# Mutating an antibody Fv against a 2Fe-2S ferredoxin

The target is a 2Fe-2S ferredoxin: MEKPKHHIFVSASFRLTGKQKGFCQGKDAAEIVQMIAEEIDNQGVSDEIMVSTTGCLNLCDQGPIVIVYPENVWYGGVTSEDAEDIVSAVLGGTVVERLVIT

The starting Fv, numbered sequentially along each chain: VH: EVQLVESGGGLVKPGGSLRLSCAASGFTFSSRRMHWVRQTPEKRLEWVATILQSGSRTYFPDSVKGRFTISRDNAKNSLYLQMNSLRAEDTAVYYCARQGGSSFLSYRYAMDVWGQGTTVTVSS VL: DIVMTQTPLSLSVTPGQPASISCKSSQRLVSVLGLNRLNWYLQKPGQSPQLLIYYASNRASGVPDRFSGSGSGTDFTLKISRVEAEDVGVYYCMQSHGTSRTFGGGTKVEIK

A model of the two together, with the target as the first chain:
């Protein structure tokens, strides 16, 4: 197994028995993961960038959350429309400023 | 109503330059990847440029790479194509086109709205 | 480069009869999600191209049921079940796999 150069994590804020409060439930984290994966494939960089889901990060008020390592960049309010910019920013060594949370 | 309106076409000599503009209205311009596509006199369609939503990345076929530059001004809802070192084979109708859909699996990666085109003629 | 080959170059069709257009790609167009990144456009006389089909088989909004797309991998087909006068024009396939876009050479459909 070769380690990716970058790893994108998407917060999947599901409860086993119910819905999460906040933006995480209304924005469909699965759609975000799928579109990021589709764009990684589209760019031909599956050997460089991996995308995975996380469980709830207790940040649903700022969600959906996307995190990029090793860059340690945290994005909030993400939709599937942002997938191309997120992947592009990883490849270019920059950030999507409008999405950055503090 | 969604609209794309190209302008800036004209007659230019080989080696010359032109700048095309595309004015967008009726949708959130900054949320959509945009393209330029040209149609030759033989009616072939050829993609010539793509720009991502933020302008962070651009893509070109080898036939125009290094000669054409694509840019956007999201505050003005405007898309541009700078064409340098023009050749006779660049003669075409130039369309701007919007990448489809914001919903997952909608028209994504297709070009769902096209402008009316602007004509570029490169000849002596 | 992904080369797109359309056949036939032209069709002359009696009104109400079916038409079929083939598009073949030099590479597979399937994504990691199993989606075929193949699109169909119609350019009516004097107009800009308009999207008919995306992801090989999905009709764009407002496109009549008589248009259907099929195929996967490298072989794709557009069918018109009953050709009408407003269907006259040039049909193009386009691959949207990766960062490039490549159009087929076009198929002219006429009424005769």
């Amino acid at each position: 197994m070769e380690k990716p150069k970058h790893h994108i994590f998407v917060s999947a804020s599901f409860r086993l028995t119910g819905k999460q409060k906040g933006f995480c439930q209304g924005k469909d984290a699965a759609e975000i993961v799928q579109m990021i994966a589709e764009e990684i494939d589209n760019q031909g960089v599956s050997d460089e960038i991996m995308v995975s889901t996380t469980g709830c990060l207790n940040l649903c008020d700022q969600g959906p959350i996307v995190i990029v390592y090793p860059e340690n960049v945290w994005y909030g309010g993400v939709t599937s429309e942002d997938a191309e910019d997120i992947v592009s920013a990883v490849l270019g060594g920059t950030v999507v400023e409008r999405l950055v949370i503090t | 109503e969604v609209q794309l309106v190209e302008s800036g076409g004209g007659l230019v000599k080989p080696g010359g330059s032109l700048r095309l503009s595309c004015a967008a209205s009726g949708f959130t311009f900054s949320s959509r990847r945009m393209h330029w596509v040209r149609q030759t006199p033989e009616k072939r369609l050829e993609w010539v440029a793509t720009i991502l939503q933020s302008g962070s990345r651009t893509y070109f076929p080898d036939s125009v790479k290094g000669r054409f530059t694509i840019s956007r001004d999201n505050a003005k809802n405007s898309l541009y194509l700078q064409m340098n070192s023009l050749r006779a084979e660049d003669t075409a109708v130039y369309y701007c086109a919007r990448q489809g859909g914001s919903s997952f699996l909608s028209y994504r990666y297709a070009m769902d709205v096209w402008g009316q085109g602007t004509t570029v003629t490169v000849s002596s | 480069d992904i080369v797109m080959t359309q056949t036939p170059l032209s069709l002359s069709v009696t009104p109400g009869q079916p038409a079929s257009i083939s598009c073949k790609s030099s590479q597979r167009l399937v994504s990691v999600l199993g989606l075929n990144r193949l699109n169909w456009y119609l350019q009516k006389p004097g107009q800009s191209p308009q999207l008919l089909i995306y992801y090989a088989s999905n009709r764009a909004s407002g496109v009549p049921d008589r248009f259907s797309g099929s195929g996967s991998g490298t072989d794709f087909t557009l069918k018109i079940s009953r050709v009408e006068a407003e269907d006259v024009g040039v049909y193009y396939c386009m691959q949207s796999h990766g960062t490039s876009r490549t159009f087929g050479g076009g198929t002219k459909v006429e009424i005769k």

All structures and binding effects described here are computed predictions, not measurements.

## Heavy-chain CDR-H3 and CDR-H2

Design 1 carries heavy-chain F104L, and the modelled interaction is essentially unchanged. Phe104 rests against target Glu31 and Gln34. Leucine keeps the Gln34 contact, adds Met35 and hydrogen-bonds to Glu31 through its backbone, apparently an even exchange. The starting sequence remains the working design.

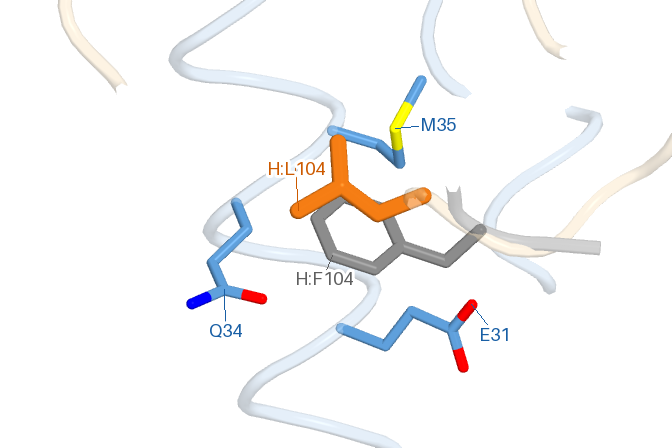
Heavy-chain F104L, with the old side chain in gray, the new one in orange and target Glu31, Gln34 and Met35 in blue. Here and below, any dashes link polar atoms that lie close in one sampled model; some don't hold up in repeat predictions, and the text doesn't count them.

Design 2, heavy-chain Q53R/F104L, gives a predicted gain. Gln53 only grazes the target, whereas Arg53 forms a salt bridge with Asp85, lies against Glu84 and Asp85, and makes hydrogen bonds with Glu81 and Glu84. Leu104 touches target Gln34, Met35 and Glu38. Since F104L alone is neutral, the gain probably comes from placing a positive charge in this acidic patch, despite the nearby target Arg98. Both mutations enter the working design.

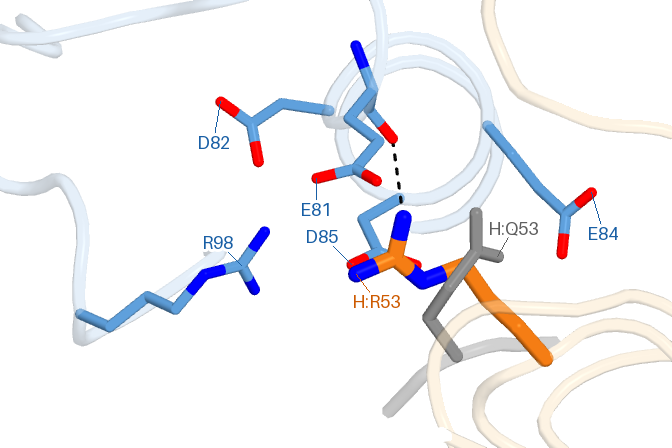
Heavy-chain Q53R with target Glu81, Asp82, Glu84, Asp85 and Arg98.

With heavy-chain L52T, design 3 is expected to be a weaker binder. Leu52 packs against target Glu84, which the shorter threonine hardly reaches. Heavy-chain Arg108 also loses its salt bridge to Glu84, and heavy-chain Ser56 its hydrogen bond to target Ser88. Leucine's reach seems useful, and it stays.

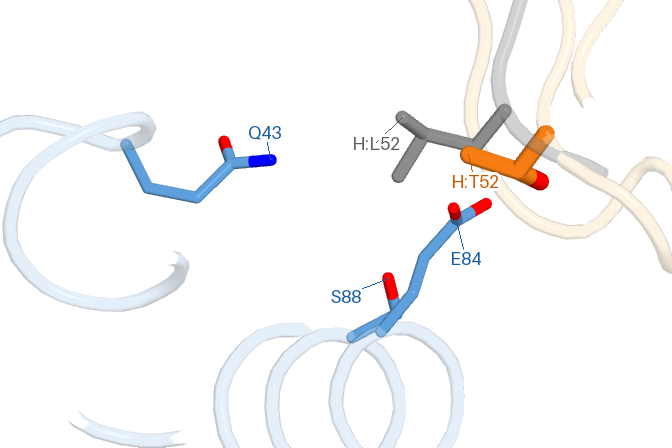
Heavy-chain L52T with target Gln43, Glu84 and Ser88.

Design 4 pairs heavy-chain L52T with light-chain G98K, and the modelled interaction is weaker than that of the working design. The packing of position 52 against target Glu84 again fades. Lys98 lacks the backbone hydrogen bond that glycine makes to target Asn42 and finds no acidic partner. Its separate effect is unclear, because L52T is already unfavorable alone. Neither mutation is kept.

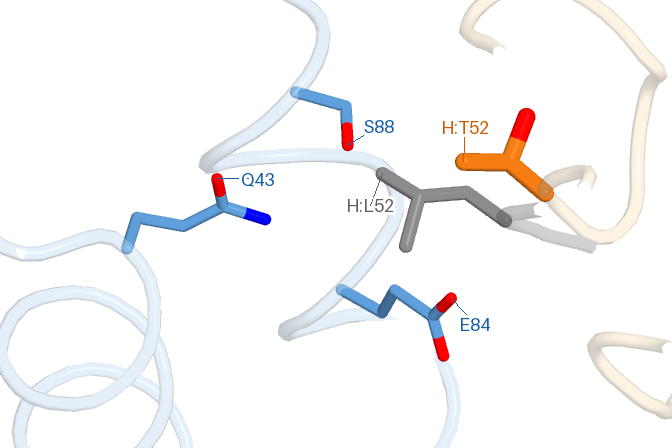
Heavy-chain L52T in design 4, with target Gln43, Glu84 and Ser88.

## The loops facing the acidic helices

Design 5 combines heavy-chain Y107S/R108P with light-chain L35N, and the modelled interaction gets stronger. Light-chain Asn35 hydrogen-bonds to target Glu38, which leucine only brushes. Position 107 has no lasting contact before or after, while Pro108 gives up arginine's salt bridges to target Glu39 and Glu84 and most of its contact with Met35. Heavy-chain Ser102, however, gains hydrogen bonds to target Ser80. Proline may hold the loop in a useful shape, but the three effects cannot be separated. All three mutations join the working design.

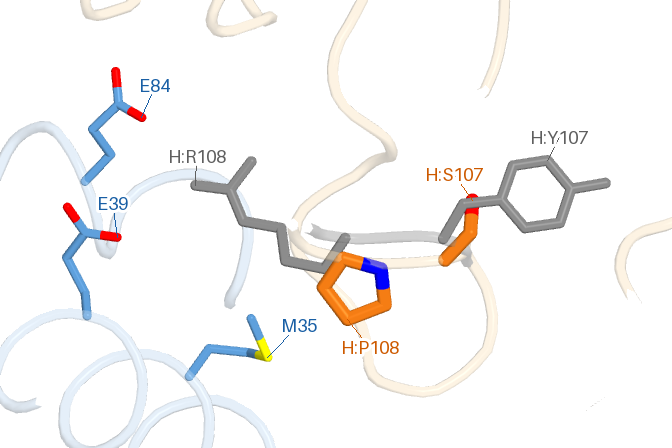
Heavy-chain Y107S/R108P with target Met35, Glu39 and Glu84.

Heavy-chain Y109K and light-chain Y55K together give design 6 a large predicted loss. Tyr109 normally lies against target Glu38 and Asn42 and hydrogen-bonds to Glu38 and Glu39, while Tyr55 is only just in touch with Glu38. The mutant cannot be placed reliably on the target, so its contacts are unknown. Losing the Tyr109 ring is a plausible cause, and both tyrosines stay.

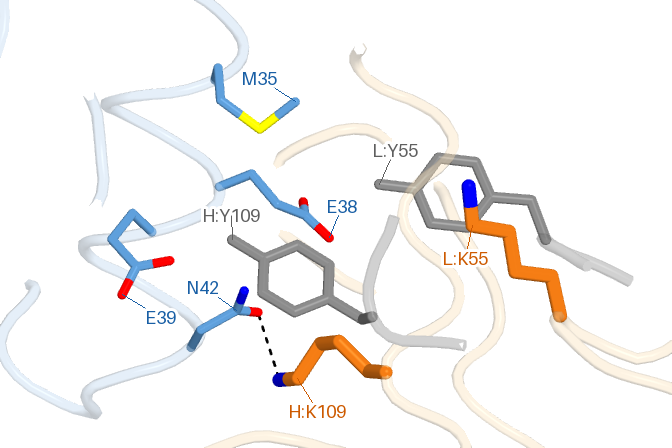
Heavy-chain Y109K and light-chain Y55K with target Met35, Glu38, Glu39 and Asn42.

Design 7, heavy-chain L52I/R53F, is expected to be a much weaker binder. Phe53 still touches target Asp85 but replaces neither arginine's salt bridge nor its hydrogen bonds. Isoleucine, which branches closer to the backbone than leucine, loses the packing against target Glu84. Both mutations may contribute, and both are dropped.

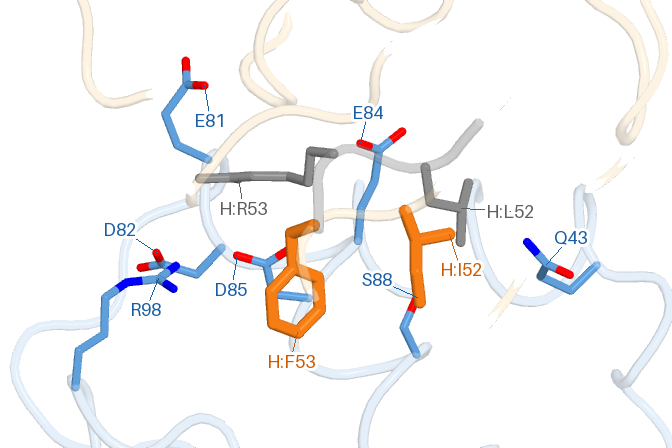
Heavy-chain L52I/R53F with target residues including Glu81, Glu84, Asp85 and Ser88.

## The tip of CDR-H3

In design 8, heavy-chain L104E brings a predicted loss. Leu104 sits against target Met35, whereas glutamate makes no stable contact. A carboxylate is probably a poor partner for methionine, especially on an already acidic surface. The working design keeps leucine.

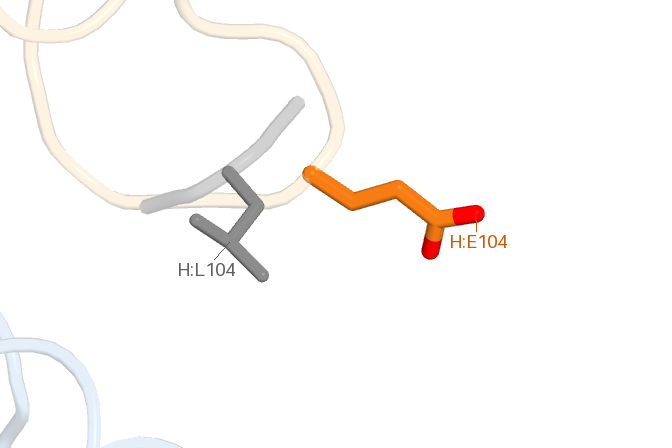
Heavy-chain L104E, with the old binder superimposed on the new pose and no target residue near enough to draw.

Design 9 introduces heavy-chain S103H and leaves predicted binding about level. Serine skims target Glu31, Met35 and Ser80, while histidine packs against Glu31 and hydrogen-bonds to it. The contacts do not explain why this brings no gain, and serine is retained.

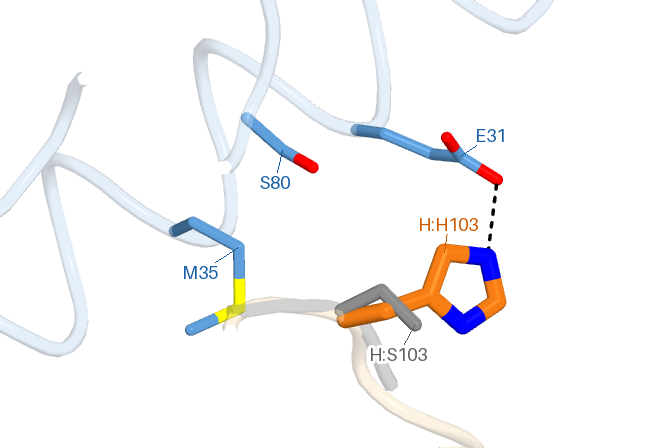
Heavy-chain S103H with target Glu31, Met35 and Ser80.

Heavy-chain L104F restores the original residue in design 10, with no appreciable change in the modelled interaction. Phenylalanine keeps the contact with target Met35 and adds Gln34 and a backbone hydrogen bond to Glu31, while heavy-chain Ser102 loses its bond to the backbone of target Ser80. As in design 1, either hydrophobic side chain seems to serve. Leu104 remains.

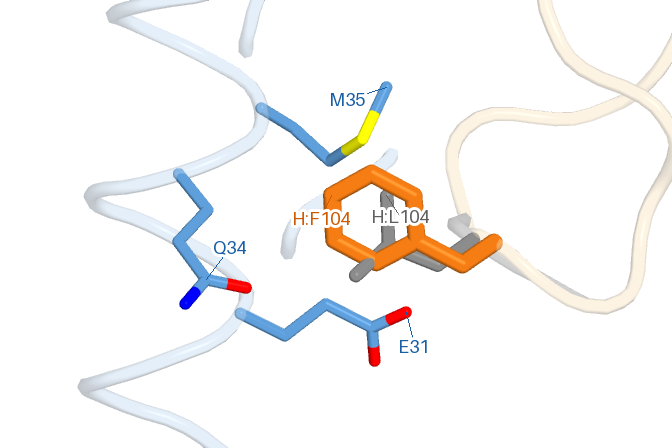
Heavy-chain L104F with target Glu31, Gln34 and Met35.

## Around target Glu39, Asp41 and Asn42

Design 11 carries light-chain H97K and is expected to be a stronger binder. Histidine scarcely reaches target Asp41, but lysine, longer and reliably positive, forms a salt bridge with it. Unlike the neighboring lysine of design 4, this one has an acidic partner, which likely explains the gain. Lys97 enters the working design.

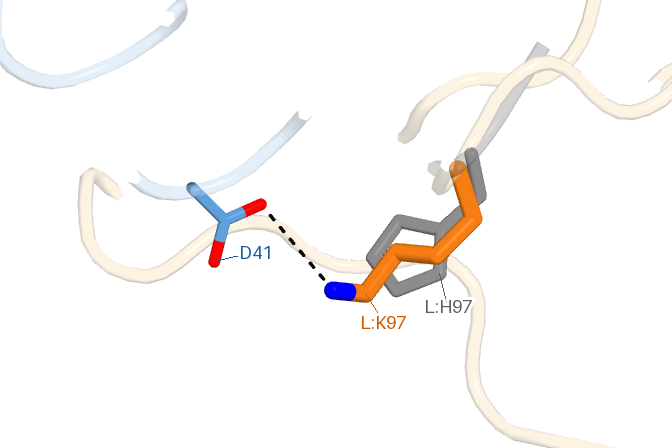
Light-chain H97K with target Asp41.

With heavy-chain R33E in design 12, the modelled interaction gets weaker. Arg33 forms salt bridges with both Glu39 and Glu84 of the target and hydrogen-bonds to Asn42. Glutamate preserves the hydrogen bond but sets a negative charge beside both carboxylates, presumably turning attraction into repulsion. Arginine stays.

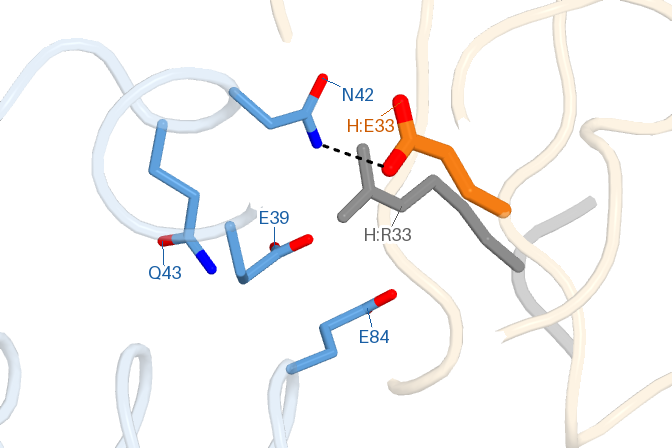
Heavy-chain R33E with target Glu39, Asn42, Gln43 and Glu84.

Design 13 joins heavy-chain L52Y/Y109R to light-chain R37H, and the predicted loss is large. The mutations replace Leu52 beside target Glu84, Tyr109 beside Glu38, Glu39 and Asn42, and Arg37, which forms salt bridges with target Glu38 and Asp41. No trustworthy arrangement of the complex emerges, and no single mutation can be blamed. None is carried forward.

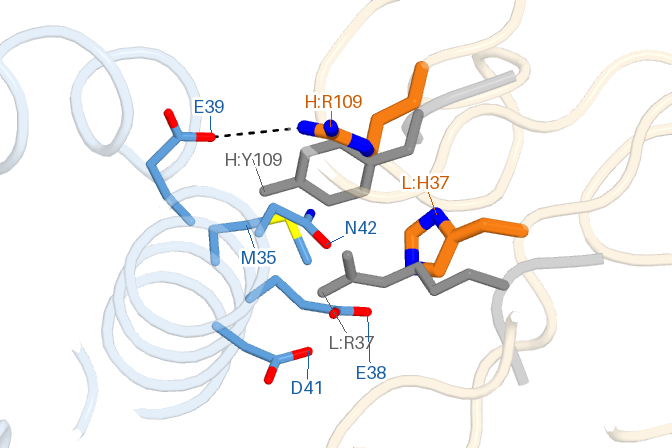
Heavy-chain Y109R and light-chain R37H with target Met35, Glu38, Glu39, Asp41 and Asn42.

In design 14, heavy-chain R33Y and light-chain Y55H make the modelled interaction much weaker. Tyr33 contacts target Glu39 and Glu84 and hydrogen-bonds to Glu39, but being neutral it forms no salt bridges. His55 loses the hydrogen bond that Tyr55 now makes to target Glu38, and heavy-chain Leu52 and Arg53 each lose a contact with Glu84. The cost may be spread over both sites, and the working design is unchanged.

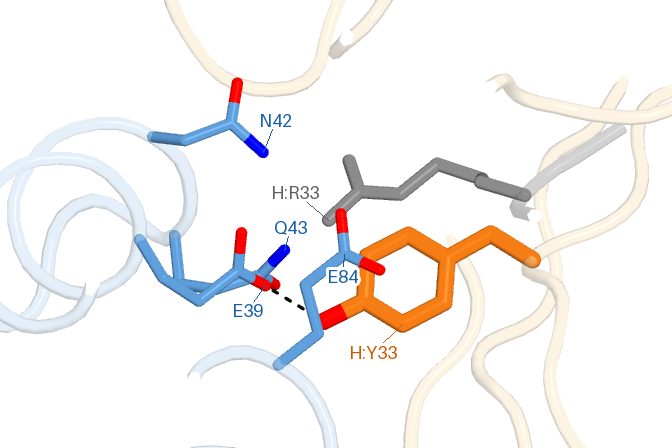
Heavy-chain R33Y with target Glu39, Asn42, Gln43 and Glu84.

Design 15, heavy-chain S102A/Y109S with light-chain K97H, shows a predicted loss. Ala102 keeps a backbone hydrogen bond to target Ser80 and gains some packing, but lacks serine's side-chain bond. The small Ser109 holds none of tyrosine's contacts, and His97 gives up the salt bridge to target Asp41. Design 11 suggests that this reversal explains at least part of the loss. All three mutations are discarded.

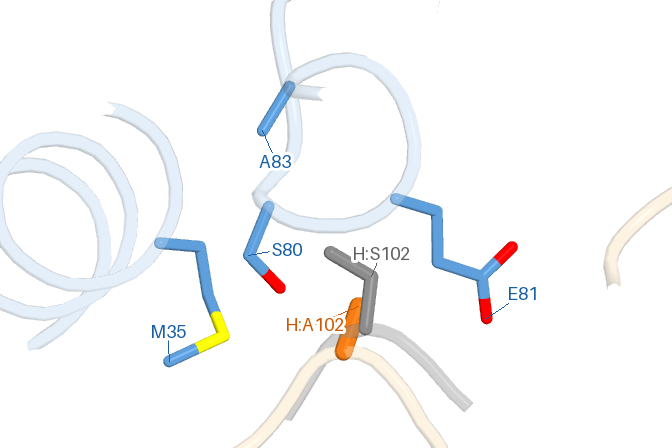
Heavy-chain S102A with target Met35, Ser80, Glu81 and Ala83.

## The whole interface

Design 11 is the best overall, carrying heavy-chain Q53R/F104L/Y107S/R108P and light-chain L35N/H97K. It is expected to be a much stronger binder than the starting Fv, although its interface is predicted with only moderate confidence.

Its sequence is: VH: EVQLVESGGGLVKPGGSLRLSCAASGFTFSSRRMHWVRQTPEKRLEWVATILRSGSRTYFPDSVKGRFTISRDNAKNSLYLQMNSLRAEDTAVYYCARQGGSSLLSSPYAMDVWGQGTTVTVSS VL: DIVMTQTPLSLSVTPGQPASISCKSSQRLVSVLGNNRLNWYLQKPGQSPQLLIYYASNRASGVPDRFSGSGSGTDFTLKISRVEAEDVGVYYCMQSKGTSRTFGGGTKVEIK

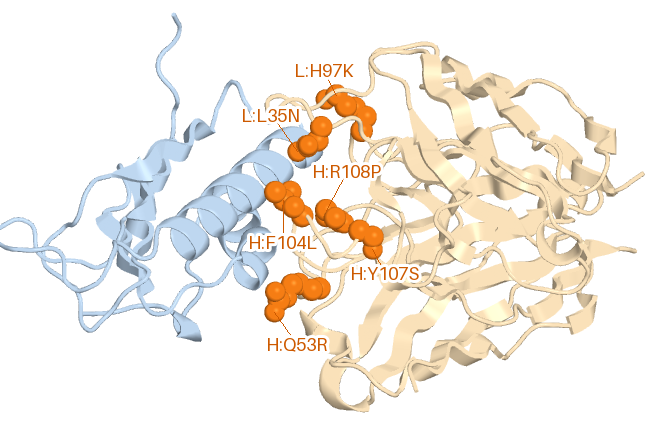
The final complex, with the target in pale blue, the binder in pale orange and the side chains that differ from the start as orange spheres.

The predictions favor positive side chains that reach particular target carboxylates: heavy-chain Arg33 at Glu39 and Glu84, heavy-chain Arg53 at Asp85, and light-chain Lys97 at Asp41. Light-chain Arg37 and heavy-chain Tyr109 appear to anchor the target helix from Glu38 to Asn42, though neither is mutated alone. Hydrophobic packing complements these contacts, with heavy-chain Leu52 against target Glu84 and either leucine or phenylalanine at heavy-chain position 104 near target Met35. Heavy-chain Ser107 and Pro108 and light-chain Asn35 are favored as a group.

The models argue against glutamate at heavy-chain positions 33 and 104, against shortening Leu52 to threonine, and against combinations that remove heavy-chain Arg33, Arg53 or Tyr109. Even on this acidic target, added positive charge seems to help only where it finds a partner and preserves the surrounding packing and hydrogen bonds.